Mutations in a nanobody designed against 7,8-dihydroneopterin aldolase

The target was 7,8-dihydroneopterin aldolase: MDLVLIESLGVDTVIGVYDWERTITQRLVLDLELATDIRPAAASDDIAQTLDYAAISQRIAGFATEHAFALVETFAERLATTLREEFGIAWLRLTVRKPGAVAAAAAVGVTIVRGTRPEAT

The starting nanobody, numbered sequentially along its chain, was: EVQLVESGGGLVQPGGSLRLSCAASGFTLSKHLNSWVRQAPGKGLEWIGRIGKDGYKDYNPSLKSLVTISRDNSKNTLYLQMNSLRAEDTATYYCATTILTSGYKAETYWGQGTTVTVSS

Here is the predicted structure of the unmutated complex.
């Protein structure tokens, strides 16, 4: 299964249940694995034949400013749905980390997998 | 050239009502998260509530019965309706909008504020 990777993408969003969290943005750190067949792009050396990870990354940053969820779980679920629908992504893994949420931990977060794995060739 | 301008503040009697406006220019308000925040003299910022791109509203539980947020997309304007005002509601009221700047950073833009004084 070929994957396009977006690693350690920082985005700013309003997230959390506490009053102080509702008045500021906090940075979430995202990792994405996006299933796609890379052979057409590789065969033609044509950017139009691959997932546009720059456009996807910009959409994620925009999504983050459009919403103010309480839970990282909600952020992850809604983002995954948005990306799969808008970019036609059959399968993805998304990890969302909230640094500093627990003082003793570097981050807490969730990993989700959504969609149907493409068959291997 | 992103601007937010609050208006409609002033002196109001206890028990009265007031509607604040926040006119936005340089961007489309309905495409972003919009918030109202207040600061009483000598106090920190207190979040009042927000309205999202999808129109979902969320309020500070301590203020929920007193305030209503609305947005008129045709006028690019955010509103805060306040009812049953008390002396403790005396504050400077700000609107704020979070906008994605160039790159992957978001920035929150604030208006200059409008002052509401509730005097007995």
């Amino acid at each position: 299964m070929d994957l396009v990777l977006i690693e350690s993408l920082g985005v700013d969003t309003v997230i959390g249940v506490y009053d102080w969290e509702r008045t500021i943005t906090q940075r979430l750190v995202l990792d994405l694995e996006l299933a796609t067949d890379i052979r057409p792009a590789a065969a033609s050396d044509d950017i139009a034949q691959t997932l546009d990870y720059a456009a996807i990354s910009q959409r994620i940053a925009g999504f983050a400013t459009e919403h103010a969820f309480a839970l990282v779980e909600t952020f992850a679920e809604r983002l995954a749905t948005t990306l799969r629908e808008e970019f036609g992504i059959a399968w993805l893994r998304l990890t969302v980390r909230k640094p500093g949420a627990v003082a003793a931990a570097a981050a807490v977060g969730v990993t989700i997998v959504r969609g149907t794995r493409p068959e291997a060739t | 050239e992103v601007q937010l301008v609050e208006s409609g503040g002033g002196l109001v009697q206890p028990g009265g009502s007031l509607r604040l406006s926040c006119a936005a220019s340089g961007f489309t308000l309905s495409k972003h998260l919009n918030s109202w925040v207040r600061q009483a003299p000598g106090k920190g910022l207190e979040w009042i509530g927000r309205i999202g791109k999808d129109g979902y509203k969320d309020y500070n539980p301590s203020l929920k019965s007193l305030v209503t947020i609305s947005r008129d997309n045709s006028k690019n304007t955010l509103y805060l309706q306040m009812n049953s005002l008390r002396a403790e509601d005396t504050a400077t009221y700000y609107c704020a909008t979070t906008i994605l700047t160039s790159g992957y950073k978001a920035e929150t833009y604030w208006g200059q504020g409008t002052t509401v004084t509730v005097s007995s």

All structures and effects on binding were computational predictions, and none was measured.

The first candidate combined the binder mutations L33->Q in CDR1, R50->L in CDR2 and A106->G in CDR3, and its complex was predicted to be less stable than that of the starting design. Neither design could be placed reliably on the target, so no contact explained the difference. The starting design remained the template, meaning the best design so far and the basis for the next candidate.

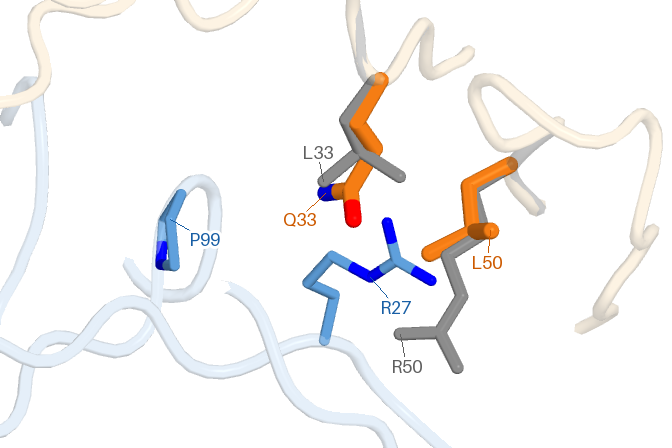
L33->Q and R50->L are shown with target R27 and P99, the old binder laid onto the new pose, with old side chains in gray, new ones in orange and target residues in blue. These views use one predicted model apiece and draw its polar contacts as dashes; the description keeps to bonds found in a majority of the models.

Applied to the template, L100->I in CDR3 was predicted to be detrimental to binding. The mutation kept the side chain hydrophobic and moved its branch closer to the backbone, but the binding geometry stayed too uncertain to suggest a cause.

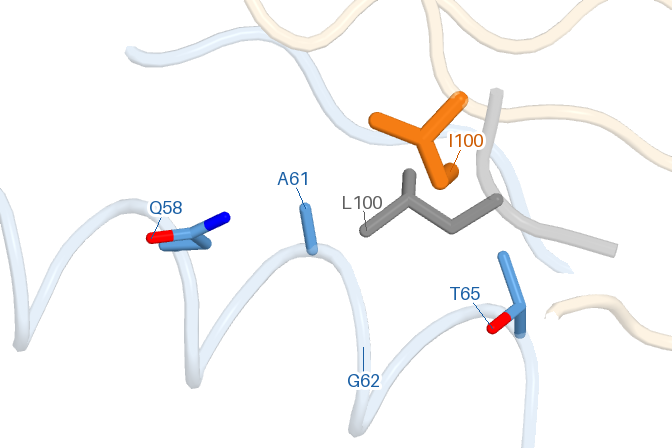
Binder mutation L100->I is shown with target Q58, A61, G62 and T65.

When Y104->H was made in CDR3, binding was expected to be poorer. Histidine offered a smaller, more polar ring than tyrosine, although without a dependable pose the loss could not be traced to any target residue.

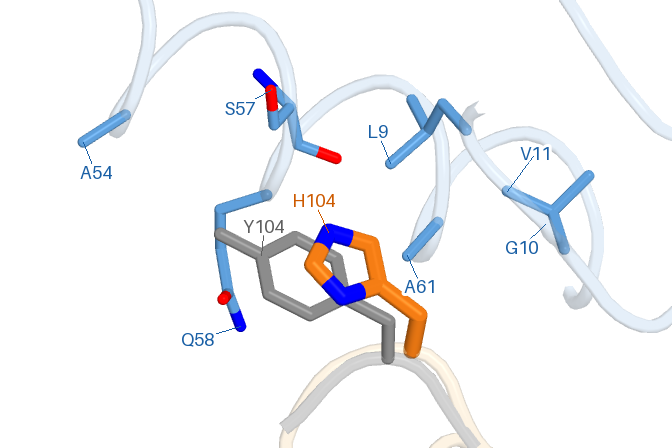
Binder mutation Y104->H is shown with target L9, G10, V11, A54, S57, Q58 and A61.

With Y104->T and K105->A in CDR3, the modelled complex was less stable. The pair removed an aromatic ring and a positive charge together. Their effects could not be separated, and the binder's placement remained unresolved.

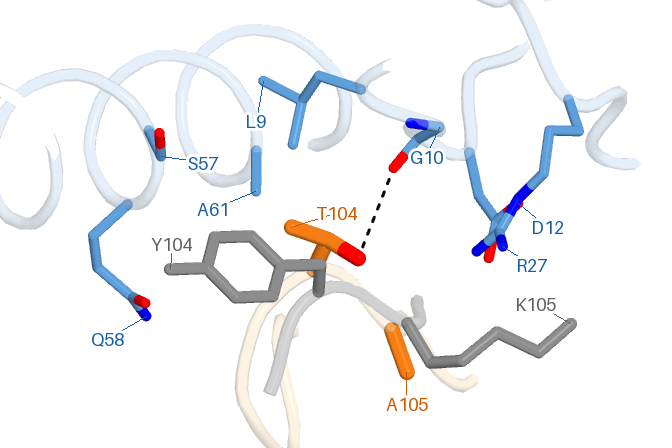
Y104->T and K105->A are shown with target residues including L9, D12, R27, S57 and Q58.

The CDR3 pair L100->K and K105->I was predicted to impair binding. In effect it exchanged the positions of a hydrophobic side chain and a positive charge within the loop, and it produced no trustworthy interface to examine.

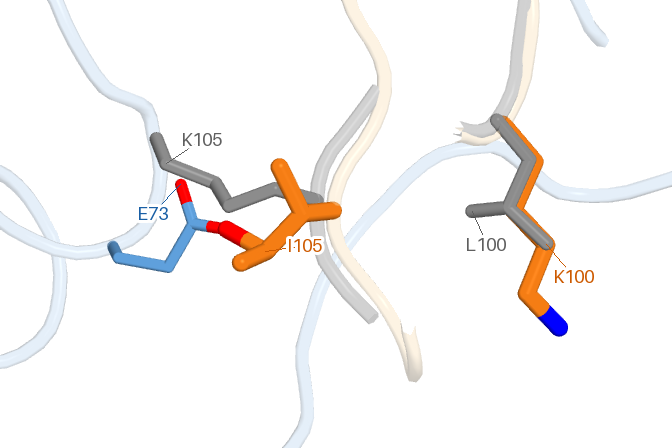
L100->K and K105->I are shown with target E73, the old binder superimposed on the new pose.

With N34->S in CDR1, predicted binding was comparable to that of the template. One small polar residue replaced another, the orientation on the target was still uncertain, and the mutation was not kept.

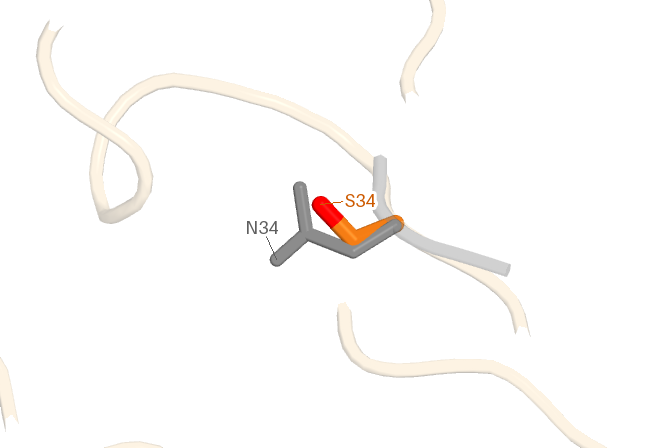
Binder mutation N34->S is shown with no target residue near enough to draw.

When the binder acquired G103->L, A106->P and T108->I in CDR3, the complex was computed to be less stable. These mutations made the loop more hydrophobic and probably more rigid, but no reliable pose linked either property to the result.

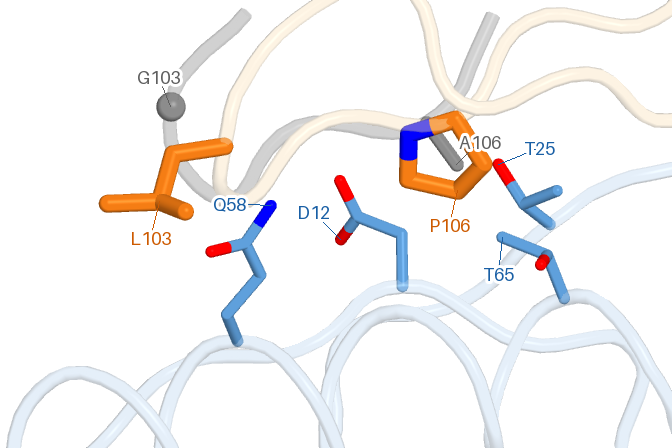
A106->P and G103->L are shown with target D12, T25, Q58 and T65.

On its own, L33->I in CDR1 was predicted to be unfavorable for binding. Because leucine and isoleucine are isomers, the result suggested a sensitivity to side-chain shape, though contacts could not be assigned.

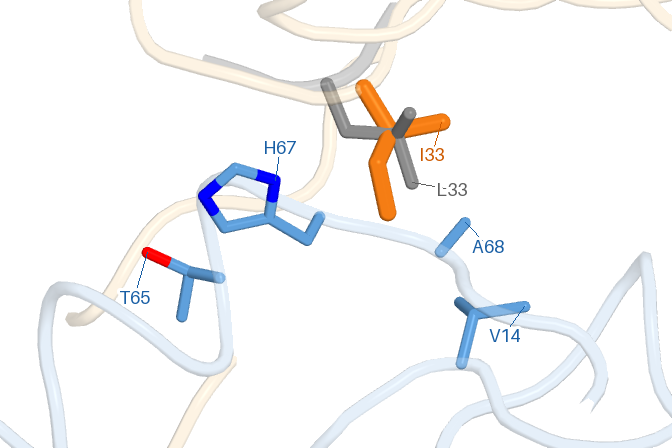
Binder mutation L33->I is shown with target V14, T65, H67 and A68.

After Y104->N in CDR3, binding was expected to be weaker. The pose was again undetermined. Taken with the histidine and threonine candidates, the result hinted that smaller polar residues were poor substitutes for this tyrosine. The starting design was still the template.

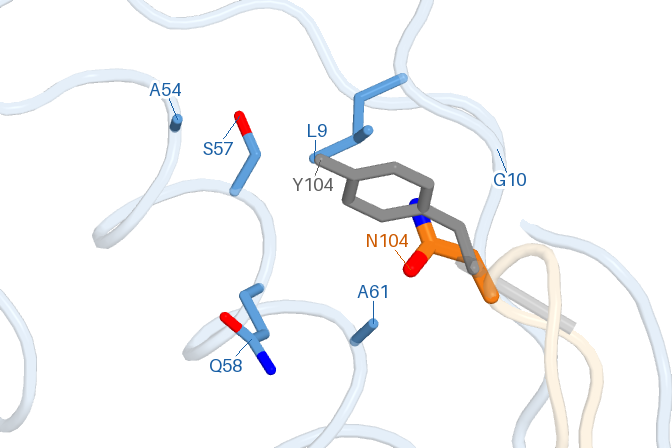
Binder mutation Y104->N is shown with target L9, G10, A54, S57, Q58 and A61.

With T98->L and I99->L in CDR3, the complex was predicted to be far more stable. Whereas the template had no well-defined position on the target, this candidate did. Binder L98 rested against target T13, in a strand, and target T65, in a helix, while binder L99 only grazed T65.

Leucine is longer and less polar than threonine, and at position 98 it may have bridged the strand and helix through the nonpolar parts of the target threonines. The contacts pointed toward L98, but neither mutation was tested alone, so the gain belonged to the pair. This candidate became the template.

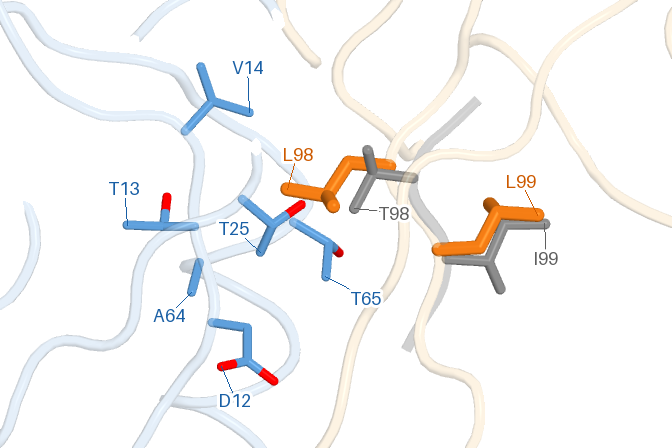
T98->L and I99->L are shown with target D12, T13, V14, T25, A64 and T65.

Applied to the new template, L98->F in CDR3 was predicted to be detrimental to binding. Phenylalanine kept the contacts with target T13 and T65 and also reached target D12 and T25. Elsewhere, binder D58 gained a salt bridge to target R22. However, binder H32 lost its hydrogen bond to target T65, binder D54 its packing against target H67, and binder Y104 its packing against target L9.

The larger ring appeared to have shifted the binder, adding local contacts at the expense of others across all three loops. Leucine was retained.

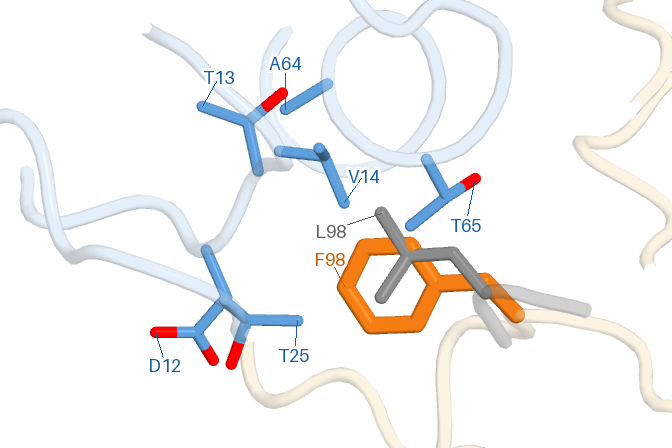
Binder mutation L98->F is shown with target D12, T13, V14, T25, A64 and T65.

When K53->A in CDR2 was made together with G103->V and K105->R in CDR3, binding was expected to be better. Binder K53 had formed a salt bridge with target E66 but had also lain near the positive charge of target R59. Alanine gave up the salt bridge and removed the likely repulsion, while preserving the packing and the backbone hydrogen bond with E66.

Binder G103 had only brushed target Q58 and A61, whereas valine packed against Q58. Binder K105 had sat near the similarly charged target R27. Arginine still did, but it also packed against R27 and formed a salt bridge with target D12, an arrangement suited to its broad, flat guanidinium group. Any of these changes could have contributed, and all three were carried forward.

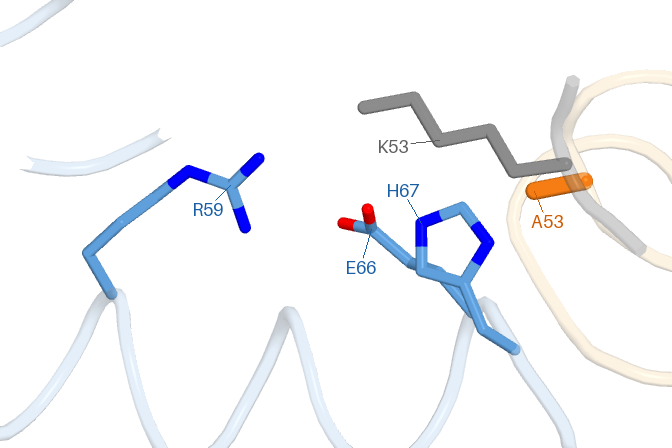
Binder mutation K53->A is shown with target R59, E66 and H67.

With L33->S in CDR1 and L100->M in CDR3, the modelled complex was less stable. Binder L33 had lain against target V14, H67 and A68. Serine kept the backbone hydrogen bond to target T65 but packed only against H67. Methionine at binder position 100 met target A61 and T65 just as leucine had, and binder T108 gained a backbone hydrogen bond to target T25.

Loss of nonpolar contact with target V14 and A68 was a plausible cause, although an effect of the methionine could not be excluded. The template was unchanged.

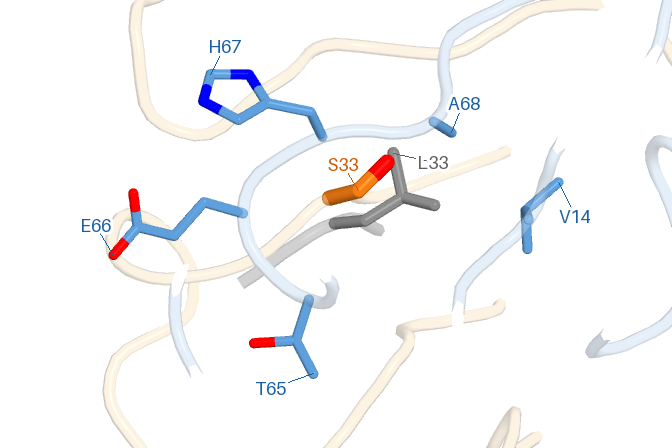
Binder mutation L33->S is shown with target V14, T65, E66, H67 and A68.

The combination of H32->N and L33->I in CDR1 with Y104->S in CDR3 was predicted to be severely detrimental to binding. The hydrogen bond from binder H32 to target T65 gave way to marginal contact with target T65 and E66. Binder I33 kept the backbone hydrogen bond to T65 and the packing against target H67 and A68, but it left target V14 and leaned on T65 and E66.

Binder Y104 had packed against S57 and Q58 in the target helix. Serine instead made a backbone hydrogen bond to target R27, and the neighboring binder V103 also lost contact with Q58. Both loops thus seemed to have given up useful interactions, though the large decline could not be assigned to one mutation. None was kept.

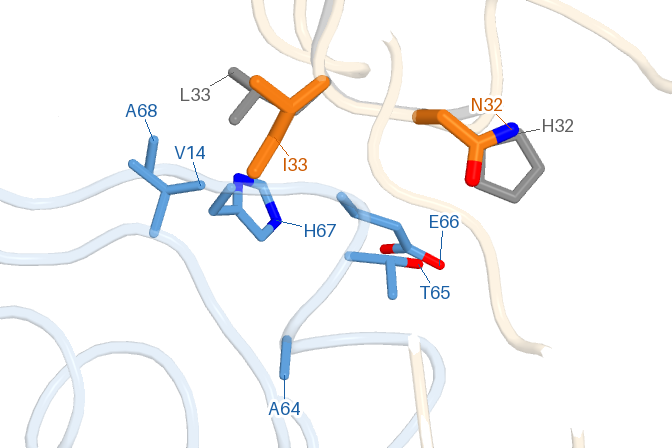
L33->I and H32->N are shown with target V14, A64, T65, E66, H67 and A68.

When G52->D was made in CDR2, binding was expected to improve. Glycine had scarcely reached target E66, whereas aspartate formed a hydrogen bond with H67 in a target loop. A carboxylate is a good acceptor for a histidine ring NH, and this bond presumably outweighed the accompanying loss of packing between binder D54 and the same histidine. The mutation was added to the template.

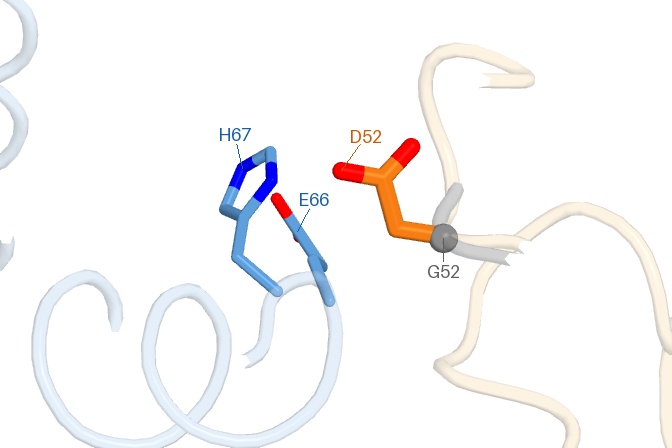
Binder mutation G52->D is shown with target E66 and H67.

Once the binder acquired H32->Y in CDR1 and L100->Q in CDR3, the complex was computed to be more stable. At binder position 32, packing against target T65 replaced the hydrogen bond to it. Binder Q100 stayed against T65 but lacked the contact that leucine had made with target A61. Binder T108 gained a backbone hydrogen bond to target T25.

The larger ring may have covered T65 more effectively, but the contacts did not clearly explain the improvement. The same T108 bond had appeared in the rejected candidate carrying L33->S and L100->M, so it did not guarantee a gain. Both mutations entered the template.

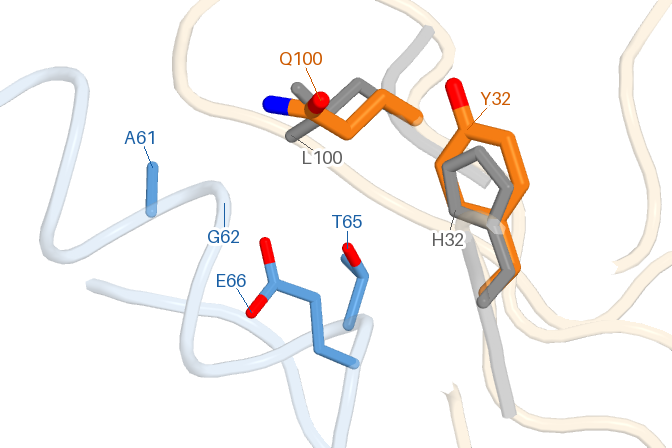
L100->Q and H32->Y are shown with target A61, G62, T65 and E66.

Applied to this template, Y104->F in CDR3 was predicted to be neutral for binding. Phenylalanine preserved the packing against target S57 and Q58 and added target L9 and A61 without a net benefit. This suggested that the six-membered ring mattered more than its hydroxyl group, in keeping with the poorer predictions for candidates bearing histidine, threonine, asparagine or serine here. Tyrosine was retained.

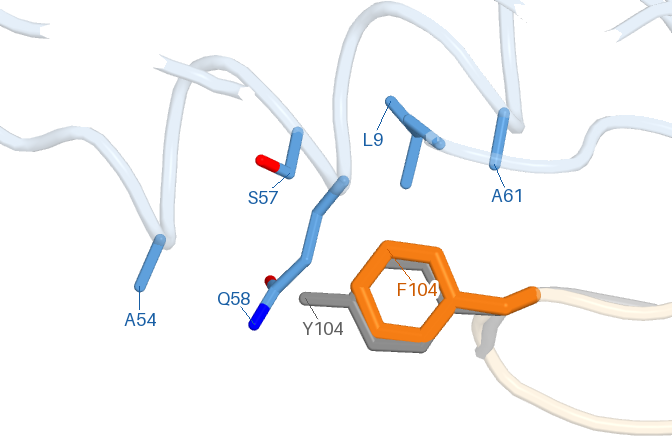
Binder mutation Y104->F is shown with target L9, A54, S57, Q58 and A61.

The best design overall carried H32->Y, G52->D, K53->A, T98->L, I99->L, L100->Q, G103->V and K105->R. Its interface was modelled with confidence, and it was predicted to bind far better than the starting design.

Its sequence was: EVQLVESGGGLVQPGGSLRLSCAASGFTLSKYLNSWVRQAPGKGLEWIGRIDADGYKDYNPSLKSLVTISRDNSKNTLYLQMNSLRAEDTATYYCATLLQTSVYRAETYWGQGTTVTVSS

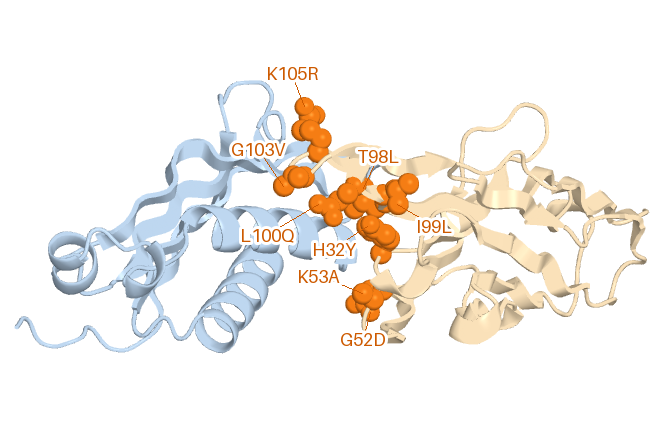
The final complex is shown with the target in pale blue, the binder in pale orange and the side chains that differ from the start as orange spheres.

Taken together, the predictions favored a binder that surrounded target T65 and covered the adjacent nonpolar surface. Binder Y32, L98 and Q100 packed against T65, with L98 also reaching target T13 and T25, while binder L33 bonded to the T65 backbone and covered target V14 and A68. Leucine was the preferred residue among those tried at positions 33 and 98. Along the target helix, the favored arrangement was tyrosine or phenylalanine at binder position 104 against target S57 and Q58, with binder V103 alongside.

Around this core, the predictions favored matched polar groups: aspartate at binder position 52 for target H67, a small uncharged residue at 53 beside target E66 and R59, and arginine at 105 for target D12. The preferences at 32, 53, 99, 100, 103 and 105 rested only on combined mutations. The final model also included a salt bridge from binder D54 to target R78 and hydrogen bonds from binder A106 and T108 to target D12 and T25, respectively. In the binder framework, which was never varied, V37 and W110 met target T23, W47 met target R22, and N60 bonded to target D19.

The predictions argued against a bulky ring at binder position 98, polar or beta-branched residues at 33, and smaller polar residues at 104. They also gave no reason to pursue extra contacts that displaced existing ones elsewhere in the interface.